User: The target is Activator of Hsp90 ATPase homologue 1/2-like C-terminal domain-containing protein: MSDPTLTDHSTTAEIHVARPPQVVWAELMHPSARWMLGMNVETDFMPGSPVTFEGHYMGREFADWGTVVAVERPRLLHFTHFSPTMGLPDVPENYHDIAITLEPDDSGTRVRVVERNIETADRAERAHALWTKALATLAGHD

The starting binder is an antibody Fv: VH: QVQLVQSGAEVKKPGASVKVSCKASGYNFTGAFIHWVRQAPGQGLEWMGYILFPRGITKYNEKFRGKATMTSDTSASTAYMELSSLRSDDTAVYYCARQLQGLTGMDYWGQGTTVTVSS VL: DIVMTQSPSTLSASVGDRVTITCKASQDISDFLAWYQQKPGKAPKLLISDASTLQSGVPSRFSGSGSGTEFTLTISSLQPDDFATYFCQQSDLTIRTFGQGTKLEIK

Computed backbone of the complex, before any changes:
Amino acid sequence: MSDPTLTDHSTTAEIHVARPPQVVWAELMHPSARWMLGMNVETDFMPGSPVTFEGHYMGREFADWGTVVAVERPRLLHFTHFSPTMGLPDVPENYHDIAITLEPDDSGTRVRVVERNIETADRAERAHALWTKALATLAGHD
Amino acid sequence: QVQLVQSGAEVKKPGASVKVSCKASGYNFTGAFIHWVRQAPGQGLEWMGYILFPRGITKYNEKFRGKATMTSDTSASTAYMELSSLRSDDTAVYYCARQLQGLTGMDYWGQGTTVTVSS
Amino acid sequence: DIVMTQSPSTLSASVGDRVTITCKASQDISDFLAWYQQKPGKAPKLLISDASTLQSGVPSRFSGSGSGTEFTLTISSLQPDDFATYFCQQSDLTIRTFGQGTKLEIK
């Protein structure tokens, strides 16, 4: 068994949604987007602007934040994410990078989420599970 | 010990503005909410909004949009709330209160700042 | 907005009584509710978080229960120090809302 120690972890989750990209995009951008698993996401979706994530996780209130990096309607939403509960310094090197892409196909949209710069393999696995559940909600499979 | 110390009482005429300060000490400010809550004479508590440290991200109760402006100075561990275009019905005690990540509720409160608006 | 309705508005009771105050939410807020005590001229004090979690330094005669839309604060044996106004407050996601308050008076 080969097990190199890696310090840089990522995850990818994806789903097919039987709706065109413009419709899926509108759902992602909705202020009370249900697919965010009940989280409140506050941003104006302008590159360089702040984004906040406020909600409840495992019965506890939390507030995380980041910066919008790029918005290319209807195909790319890219932002950073930092949680103060991680105990890391609030510096750019400790932010996660999240990119959501919408790719059209013959029957709808392939939605892919990539999250990078995750601290541990265990956290990357949990992030994968959360994104998979969120994407299932977006697709209407819940 | 955690403390939130607010600026002193203010008496203002209608149309003026006032800026209330809230200096926090004794805890890690990162990720903490500072809420503003008002209490008019003989009335209950009314949530005005919060500011989230250290980035200064705000959320307002819609009732106070345009009336209240919340800001912060992270290096001084101080939150501010400015009330503009004061009216007599803005007369109240204004509290700042801390909420930490993982807590439902505001566990430490400032002593309150009385703002009186009269002509 | 979520409306929080407390009952009763005023409650008179004697030392030693069991006192119950109810808070109802206009929609399901799970257990994201806090209870506060406020004495005249003082800031509120957090008693209960997450519907039932007693805060450090709060006497064990205080307890909270409920979930969803109906919540109860109970004082099992009222003491003179408990004469105050009590507020509930919801914290479901984006907006915080206080109940109108319950004034507890000693008979």
């Amino acid at each position: 068994m080969s097990d190199p120690t890696l310090t840089d972890h990522s995850t990818t989750a994806e789903i097919h949604v039987a709706r065109p990209p413009q419709v899926v995009w509108a759902e992602l951008m909705h202020p009370s987007a249900r697919w965010m698993l009940g989280m409140n996401v506050e941003t104006d979706f302008m590159p360089g602007s702040p984004v906040t994530f406020e909600g409840h996780y495992m019965g506890r209130e939390f507030a995380d934040w980041g910066t919008v990096v790029a918005v290319e309607r209807p195909r790319l939403l890219h932002f950073t994410h930092f949680s103060p509960t991680m105990g890391l310094p609030d510096v750019p090197e400790n932010y996660h990078d999240i990119a959501i892409t919408l790719e059209p196909d013959d029957s709808g949209t392939r939605v892919r989420v990539v999250e990078r710069n995750i601290e541990t393999a265990d956290r990357a696995e949990r992030a994968h599970a959360l994104w998979t559940k969120a994407l299932a909600t977006l697709a209407g499979h819940d | 010990q955690v403390q939130l110390v607010q600026s002193g009482a203010e008496v203002k005429k209608p149309g003026a503005s006032v800026k209330v300060s809230c200096k926090a000490s004794g805890y890690n400010f990162t990720g903490a909410f500072i809420h503003w809550v008002r209490q008019a004479p003989g009335q209950g508590l009314e949530w005005m909004g919060y500011i989230l440290f250290p980035r200064g991200i705000t959320k307002y109760n819609e009732k106070f949009r345009g009336k209240a402006t919340m800001t912060s100075d992270t290096s001084a561990s101080t939150a501010y709330m400015e009330l503009s275009s004061l009216r007599s019905d803005d007369t109240a005690v204004y509290y700042c209160a801390r909420q930490l990540q993982g807590l439902t509720g505001m566990d430490y409160w400032g002593q309150g700042t009385t703002v009186t608006v009269s002509s | 907005d979520i409306v929080m309705t407390q009952s009763p508005s005023t409650l008179s009771a004697s030392v030693g009584d069991r006192v119950t105050i109810t808070c109802k939410a206009s929609q399901d807020i799970s257990d994201f509710l806090a209870w506060y005590q406020q004495k005249p001229g003082k800031a509120p004090k957090l008693l209960i978080s997450d519907a039932s979690t007693l805060q450090s330094g709060v006497p064990s005669r205080f307890s909270g229960s409920g979930s969803g839309t109906e919540f109860t604060l109970t004082i099992s044996s009222l003491q003179p120090d408990d004469f105050a106004t009590y507020f509930c407050q919801q914290s479901d996601l984006t907006i915080r809302t206080f109940g109108q308050g319950t004034k507890l008076e000693i008979k």

What is the site like?

Model: It lies mostly on strands, which carry the target's acidic Glu42, Glu54 and Glu61, aromatic Phe62, Trp65 and Phe82, and Thr52, His56, Arg60 and Ala63. A helix supplies Pro84, and loops add Gly59, Leu88, Asp90 and Tyr95.

All structures and outcomes here are computed predictions, not measurements. Binder residues take H: or L: for the heavy or light chain, each numbered sequentially; target residues have no prefix. Each round is compared with the reference, the best design so far. Initially that is the starting Fv, which has no reliable placement on the target.

User: Is predicted binding tighter or looser after H:G31F and L:F32L?

Model: Looser. CDR-H1 gains an aromatic ring and CDR-L1 loses one, but neither design docks convincingly, so contacts cannot explain the result.

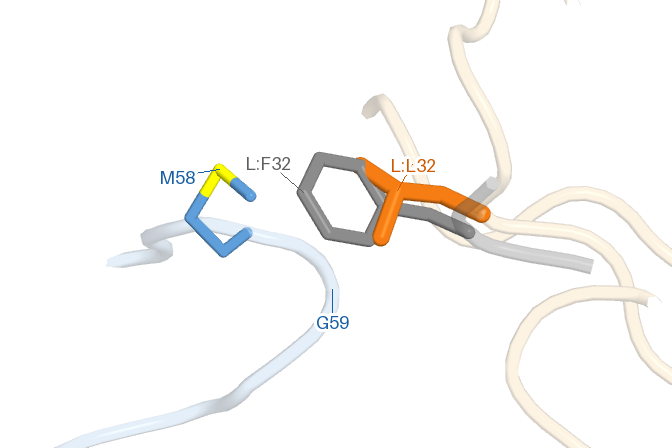
L:F32L near target Met58 and Gly59, with the old binder overlaid on the new pose, the old side chain gray, the new one orange and target residues blue. Dashes in these pictures mark polar contacts in a single prediction; the text goes by what most predictions agree on, which may be fewer bonds.

User: Are H:I57Y and L:S91E likely to hurt the interaction?

Model: Yes, they are predicted to hurt it. With a larger ring-bearing residue in CDR-H2 and an acid in CDR-L3, the placement remains too uncertain to interpret.

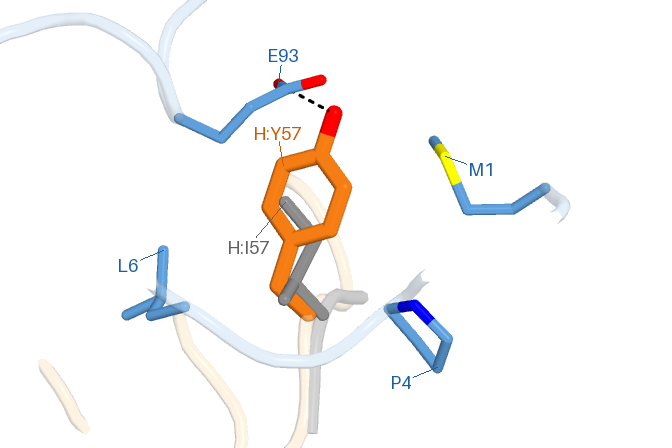
H:I57Y near target Met1, Pro4, Leu6 and Glu93, with the old binder overlaid on the new pose.

User: True or false: H:R55Y with H:L103Y would boost predicted affinity.

Model: False; predicted affinity goes down. Tyrosines replace a positive charge in CDR-H2 and an aliphatic side chain in CDR-H3, and no dependable pose emerges.

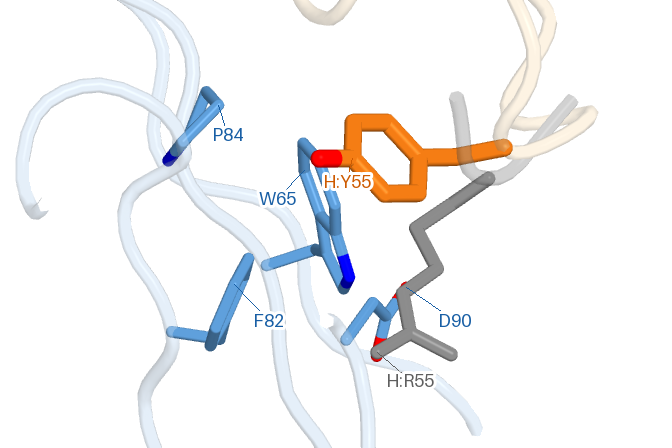
H:R55Y near target Trp65, Phe82, Pro84 and Asp90, with the old binder overlaid on the new pose.

User: Does the H:F53P, H:L103G variant show enhanced modelled affinity over the reference?

Model: No, it is modelled as diminished. Proline restricts the CDR-H2 backbone and glycine frees that of CDR-H3, but there are no trustworthy contacts to compare. The starting Fv remains the reference.

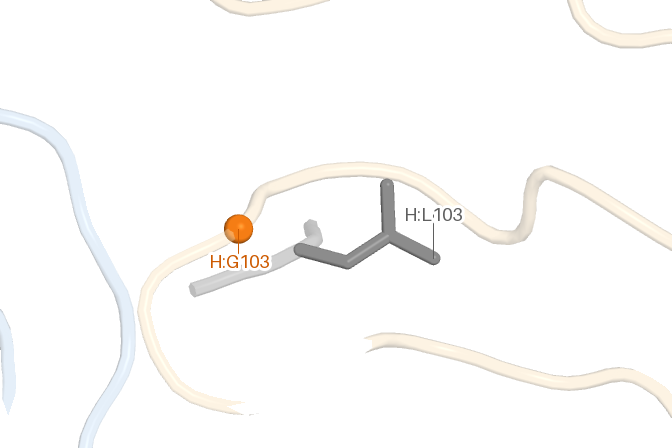
H:L103G, with no target residue close enough to be drawn.

User: Tighter or looser in the prediction after H:G31F and H:L103E?

Model: Far tighter in the prediction, and both changes enter the reference. The binder now has a defined pose. In CDR-H1, H:Phe31 rests against Trp65, Phe82, Pro84 and Asp90, a largely hydrophobic patch that plausibly suits a ring. In CDR-H3, H:Glu103 only grazes Glu61. The phenylalanine cannot take sole credit, since it also appears in the first round's losing pair.

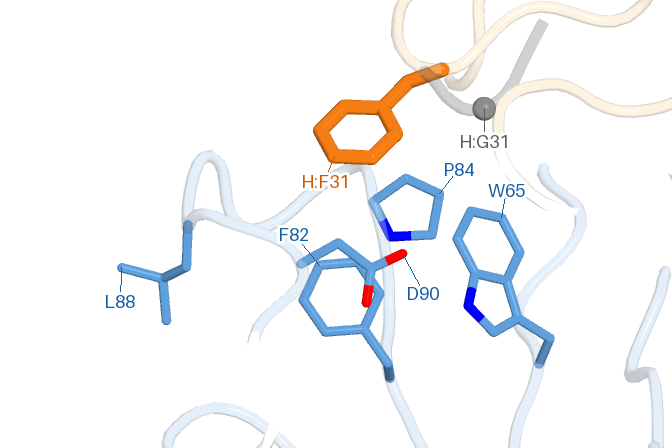
H:G31F beside target Trp65, Phe82, Pro84, Leu88 and Asp90.

User: Would H:T104N and L:I95P be expected to harm binding?

Model: No, they are expected to help, and both are carried forward. Where H:Thr104 in CDR-H3 just brushes Gly59 and Glu61, the asparagine hydrogen-bonds to the backbone of both, probably because its amide reaches further. Position L:95 in CDR-L3 makes no lasting contact either way, though proline might shape the loop.

Elsewhere, H:Lys59 gains a salt bridge to Glu54 and L:Phe32 settles against Gly59, while L:Ser91 loses its hydrogen bond to Glu61.

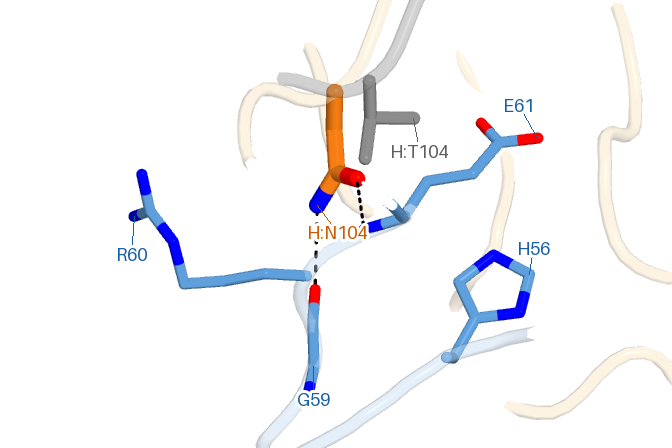
H:T104N beside target His56, Gly59, Arg60 and Glu61.

User: True or false: H:K59N with L:F32T would raise computed affinity.

Model: False; computed affinity falls sharply, so the reference stands. H:Lys59 in CDR-H2 forms salt bridges with Glu42 and Glu54, whereas the shorter, neutral asparagine holds no steady contact. L:Phe32 lies against His56 and Gly59, while threonine meets Met58 instead.

The pose shifts: H:Tyr50 moves from Glu54 to Glu61, H:Phe33 picks up Glu61, and H:Leu52 leaves Trp65. Losing the charge, the ring or both could be responsible.

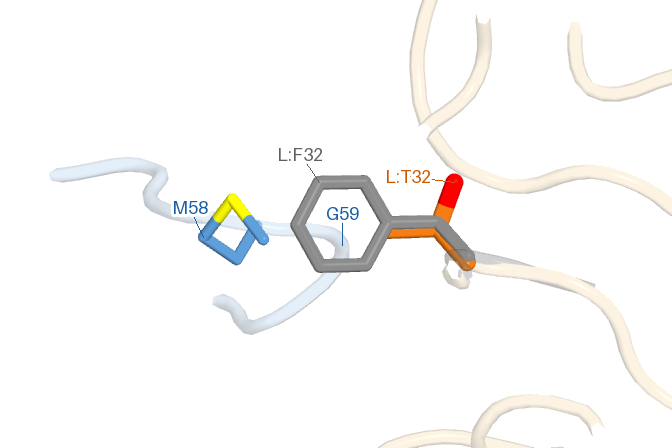
L:F32T near target Met58 and Gly59, with the old binder overlaid on the new pose.

User: Is predicted affinity enhanced in the H:Y50R, L:S91M variant?

Model: No, it is predicted to be diminished, and neither change is kept. H:Tyr50 in CDR-H2 both packs against Glu54 and hydrogen-bonds to it. Arginine offers salt bridges to Glu54 and Glu61, but H:Phe31 loses contact with Asp90, H:Phe33 with Phe62, and H:Leu52 with Ala63. Position L:91 bonds to His56 through its own backbone, and methionine preserves that. The new charge pairs may not repay the lost packing.

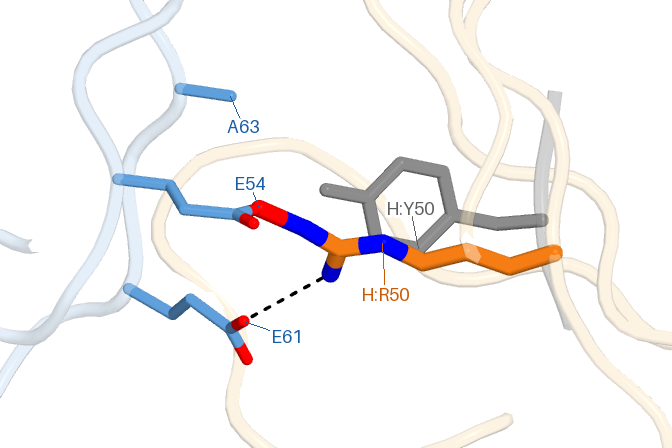
H:Y50R beside target Glu54, Glu61 and Ala63.

User: Are H:F33L and H:G102A likely to weaken the interaction?

Model: Yes, the predicted loss is large, and both are dropped. In the reference, H:Phe33 in CDR-H1 covers Phe62 and Ala63, and the backbone of H:Gly102 in CDR-H3 hydrogen-bonds to Arg60 and to the backbone of Glu61. The variant has no reliable pose. Even a methyl group might disturb so close an approach, or leucine may be a poor substitute for the flat ring.

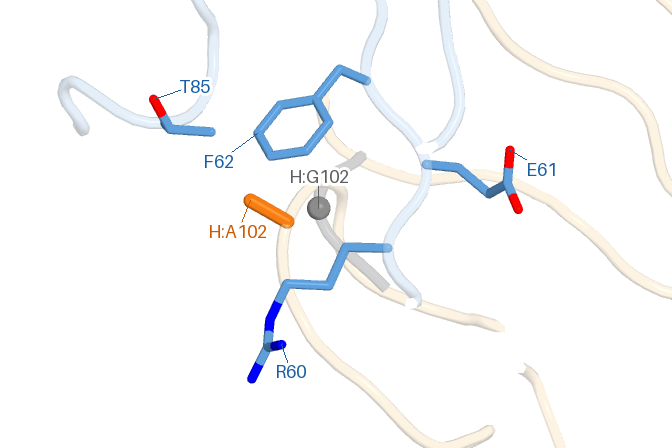
H:G102A beside target Arg60, Glu61, Phe62 and Thr85.

User: True or false: H:Q101T with L:R96H would improve modelled affinity.

Model: False; modelled affinity drops steeply, leaving the reference unchanged. H:Gln101 in CDR-H3 bonds to the Ala63 backbone and sits against Ala63 and Pro84, while L:Arg96 in CDR-L3 forms salt bridges with Glu54 and Glu61. After the changes, the docking becomes uncertain. Threonine may lack the reach, and histidine is shorter than arginine and mostly uncharged.

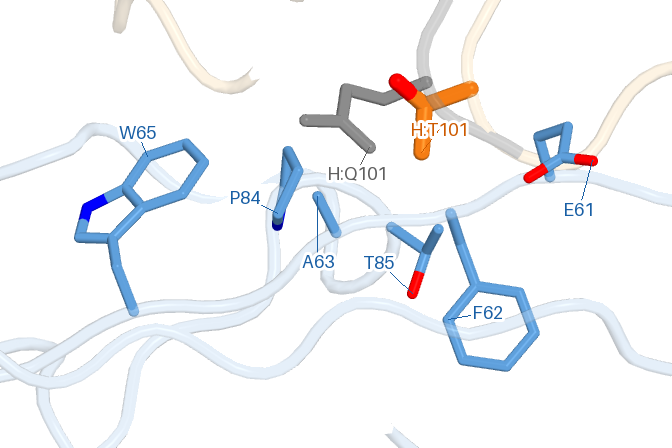
H:Q101T near target Glu61, Phe62, Ala63, Trp65 and Pro84.

User: Is binding computed to be tighter or looser after H:Y50K and H:G102H?

Model: Much looser, as computed, so neither stays. The reference has H:Tyr50 on Glu54 and H:Gly102 bonded to Arg60 and Glu61, but the variant cannot be placed with confidence. Both replacements of H:Gly102 coincide with a lost pose, suggesting little tolerance for a side chain there, although neither is tested alone.

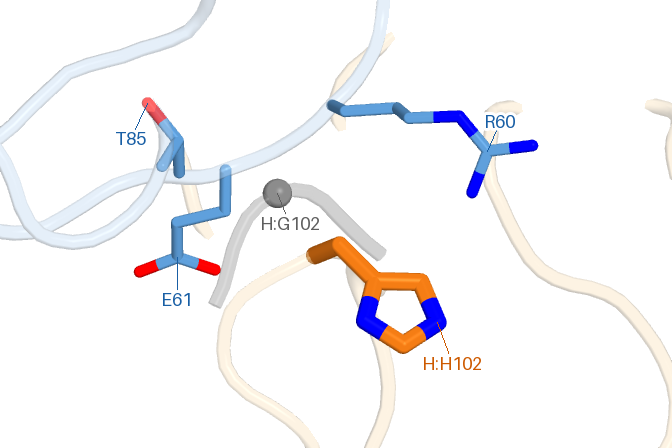
H:G102H beside target Arg60, Glu61 and Thr85.

User: Does the H:P54A, H:N104T variant have higher expected affinity than the reference?

Model: No, expected affinity is lower, and the reference holds. H:Pro54 in CDR-H2 lightly touches Trp65 and Asp90, which alanine does not steadily do. Restoring H:Thr104 trades the bonds to the Gly59 and Glu61 backbone for packing against Arg60.

H:Phe33 and H:Tyr50 gain contact with Glu61, and L:Phe32 with Met58. However, H:Ile57 leaves Trp65, and the salt bridges from H:Arg55 to Asp90 and H:Lys59 to Glu42 disappear. This fits a useful role for H:Asn104 without isolating it.

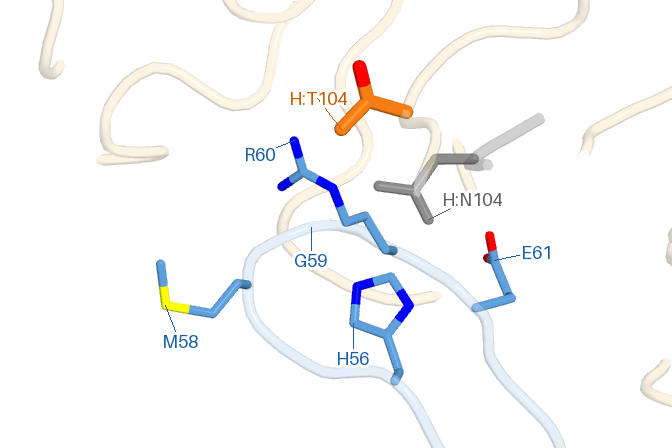
H:N104T near target His56, Met58, Gly59, Arg60 and Glu61.

User: Is the interaction likely to suffer from H:F31G and L:T94L?

Model: Yes, it is predicted to suffer badly, and the pair is discarded. Without its ring, position H:31 gives up Phe82 and Asp90 and only skims Trp65 and Pro84. In CDR-L3, leucine loses the faint contact that L:Thr94 makes with Glu54. H:Lys59 swaps its Glu54 salt bridge for a hydrogen bond to Thr52, and H:Asn104 gains one to His56. Uncovering the aromatic patch is a plausible part of the cost.

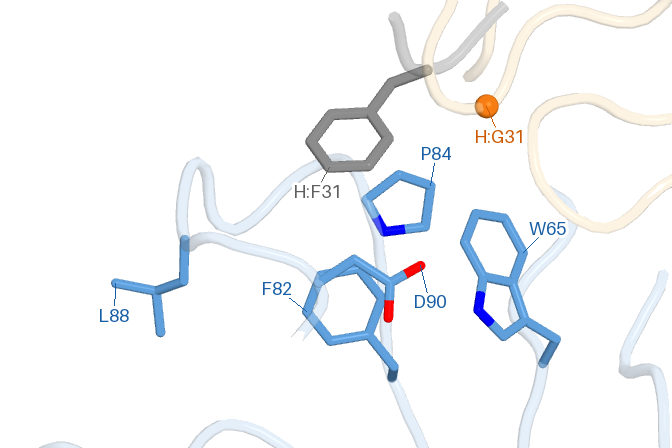
H:F31G beside target Trp65, Phe82, Pro84, Leu88 and Asp90.

User: True or false: H:Q99K with H:Q101M would increase predicted affinity.

Model: False; predicted affinity decreases, so both CDR-H3 glutamines stay. Lysine replaces the hydrogen bond from H:Gln99 to Glu61 with a salt bridge and packing. Methionine keeps the contacts of H:Gln101 with Ala63 and Pro84 and adds Phe62, but loses the bond to the Ala63 backbone. H:Phe33 also leaves Phe62, and H:Leu52 leaves Ala63. As with H:Y50R, extra charge pairing does not guarantee a gain.

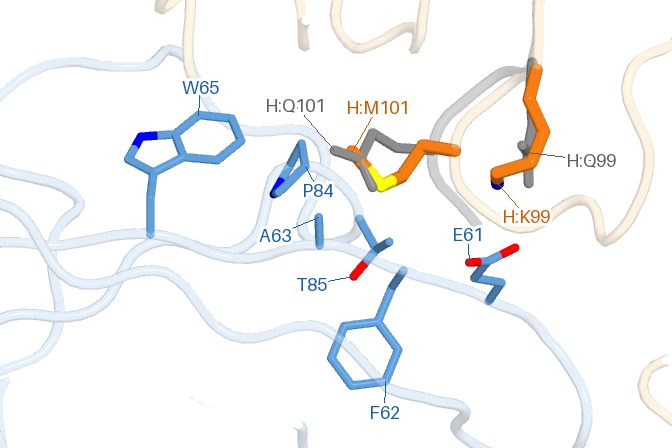
H:Q101M and H:Q99K near target Glu61, Phe62, Ala63, Trp65 and Pro84.

User: Does H:F31G with H:E103G enhance computed affinity?

Model: No, computed affinity is diminished, and neither is adopted. H:Gly31 again retains only glancing contact with Trp65 and Pro84. H:Glu103 forms a salt bridge with Arg60 in the current reference, whereas glycine scarcely reaches Arg60 or Glu61. Both rounds that remove H:Phe31 lose ground, which supports a role for the ring, though the contacts do not settle why this loss is smaller.

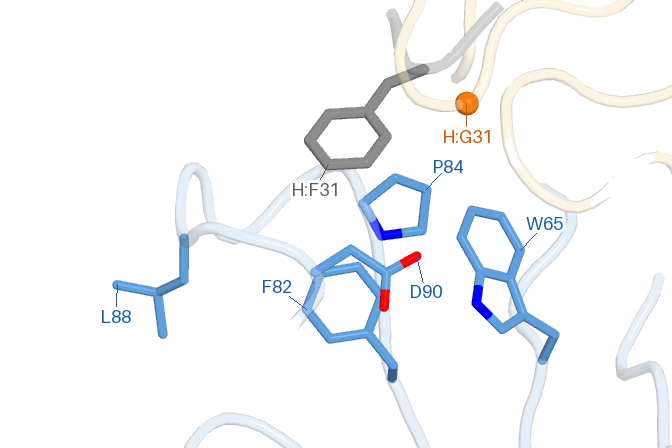
H:F31G near target Trp65, Phe82, Pro84, Leu88 and Asp90.

User: Tighter or looser modelled binding after H:G105A and L:T94Y?

Model: Tighter, as modelled, and both join the reference. Where L:Thr94 merely grazes Glu54, tyrosine lies against Glu54 and Glu61 and hydrogen-bonds to Glu61. Its ring and hydroxyl seem suited to these glutamates, offering surface for their carbon chains and a donor for a carboxylate. Position H:105 in CDR-H3 has no stable contact before or after, but alanine could act through loop shape.

H:Phe33 moves from Phe62 to Glu61, H:Phe31 loses Asp90, and L:Arg96 gives up its Glu54 salt bridge.

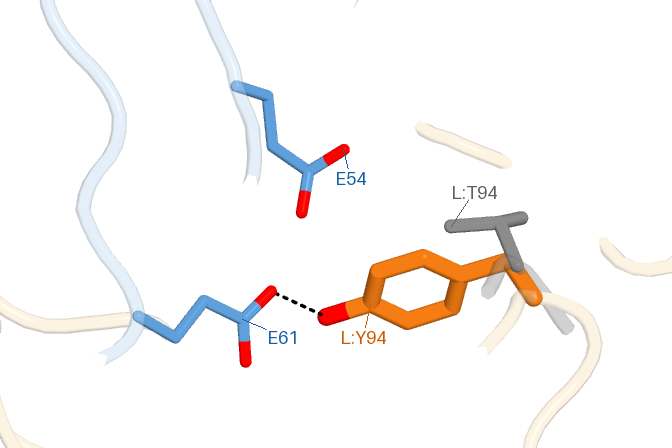
L:T94Y beside target Glu54 and Glu61.

User: Which design is best overall?

Model: The best is this one: VH: QVQLVQSGAEVKKPGASVKVSCKASGYNFTFAFIHWVRQAPGQGLEWMGYILFPRGITKYNEKFRGKATMTSDTSASTAYMELSSLRSDDTAVYYCARQLQGENAMDYWGQGTTVTVSS VL: DIVMTQSPSTLSASVGDRVTITCKASQDISDFLAWYQQKPGKAPKLLISDASTLQSGVPSRFSGSGSGTEFTLTISSLQPDDFATYFCQQSDLYPRTFGQGTKLEIK

It carries H:G31F, H:L103E, H:T104N, H:G105A, L:T94Y and L:I95P. It is predicted to bind far better than the starting Fv, with moderate confidence in the interface.

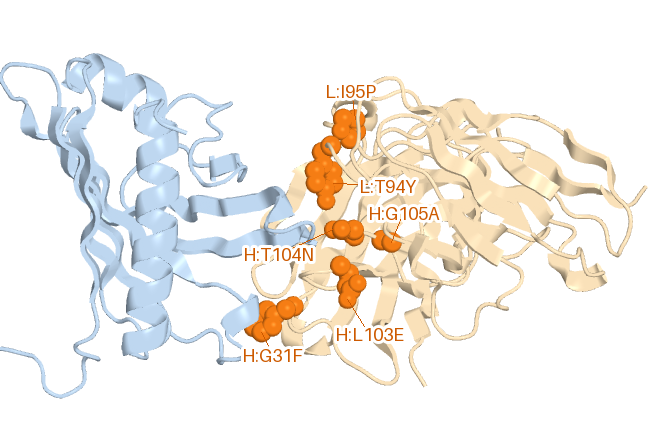
The whole final complex, with the target pale blue, the binder pale orange and side chains that differ from the start as orange spheres.

User: What does this target want from a binder?

Model: The predictions favor an aromatic ring at H:31 against Trp65, Phe82 and Pro84. H:Pro54, H:Arg55 and H:Ile57 also cover Trp65, and the arginine bonds to Asp90 and Tyr95.

Along Gly59 to Ala63, they favor hydrogen bonds to the target's backbone, from amide side chains at H:101 and H:104 and from glycine at H:102, with H:Phe33 and L:Phe32 packed alongside. Among the acids, they favor H:Lys59 paired with Glu42, and H:Gln99, L:Tyr94 and L:Arg96 gathered around Glu61.

They disfavor removing those rings, adding a side chain at H:102, shortening the basic residues at H:59 and L:96, or adding positive charge at H:50 or H:99 simply because glutamates are nearby. Every change comes paired with another, so each single-position preference remains an inference.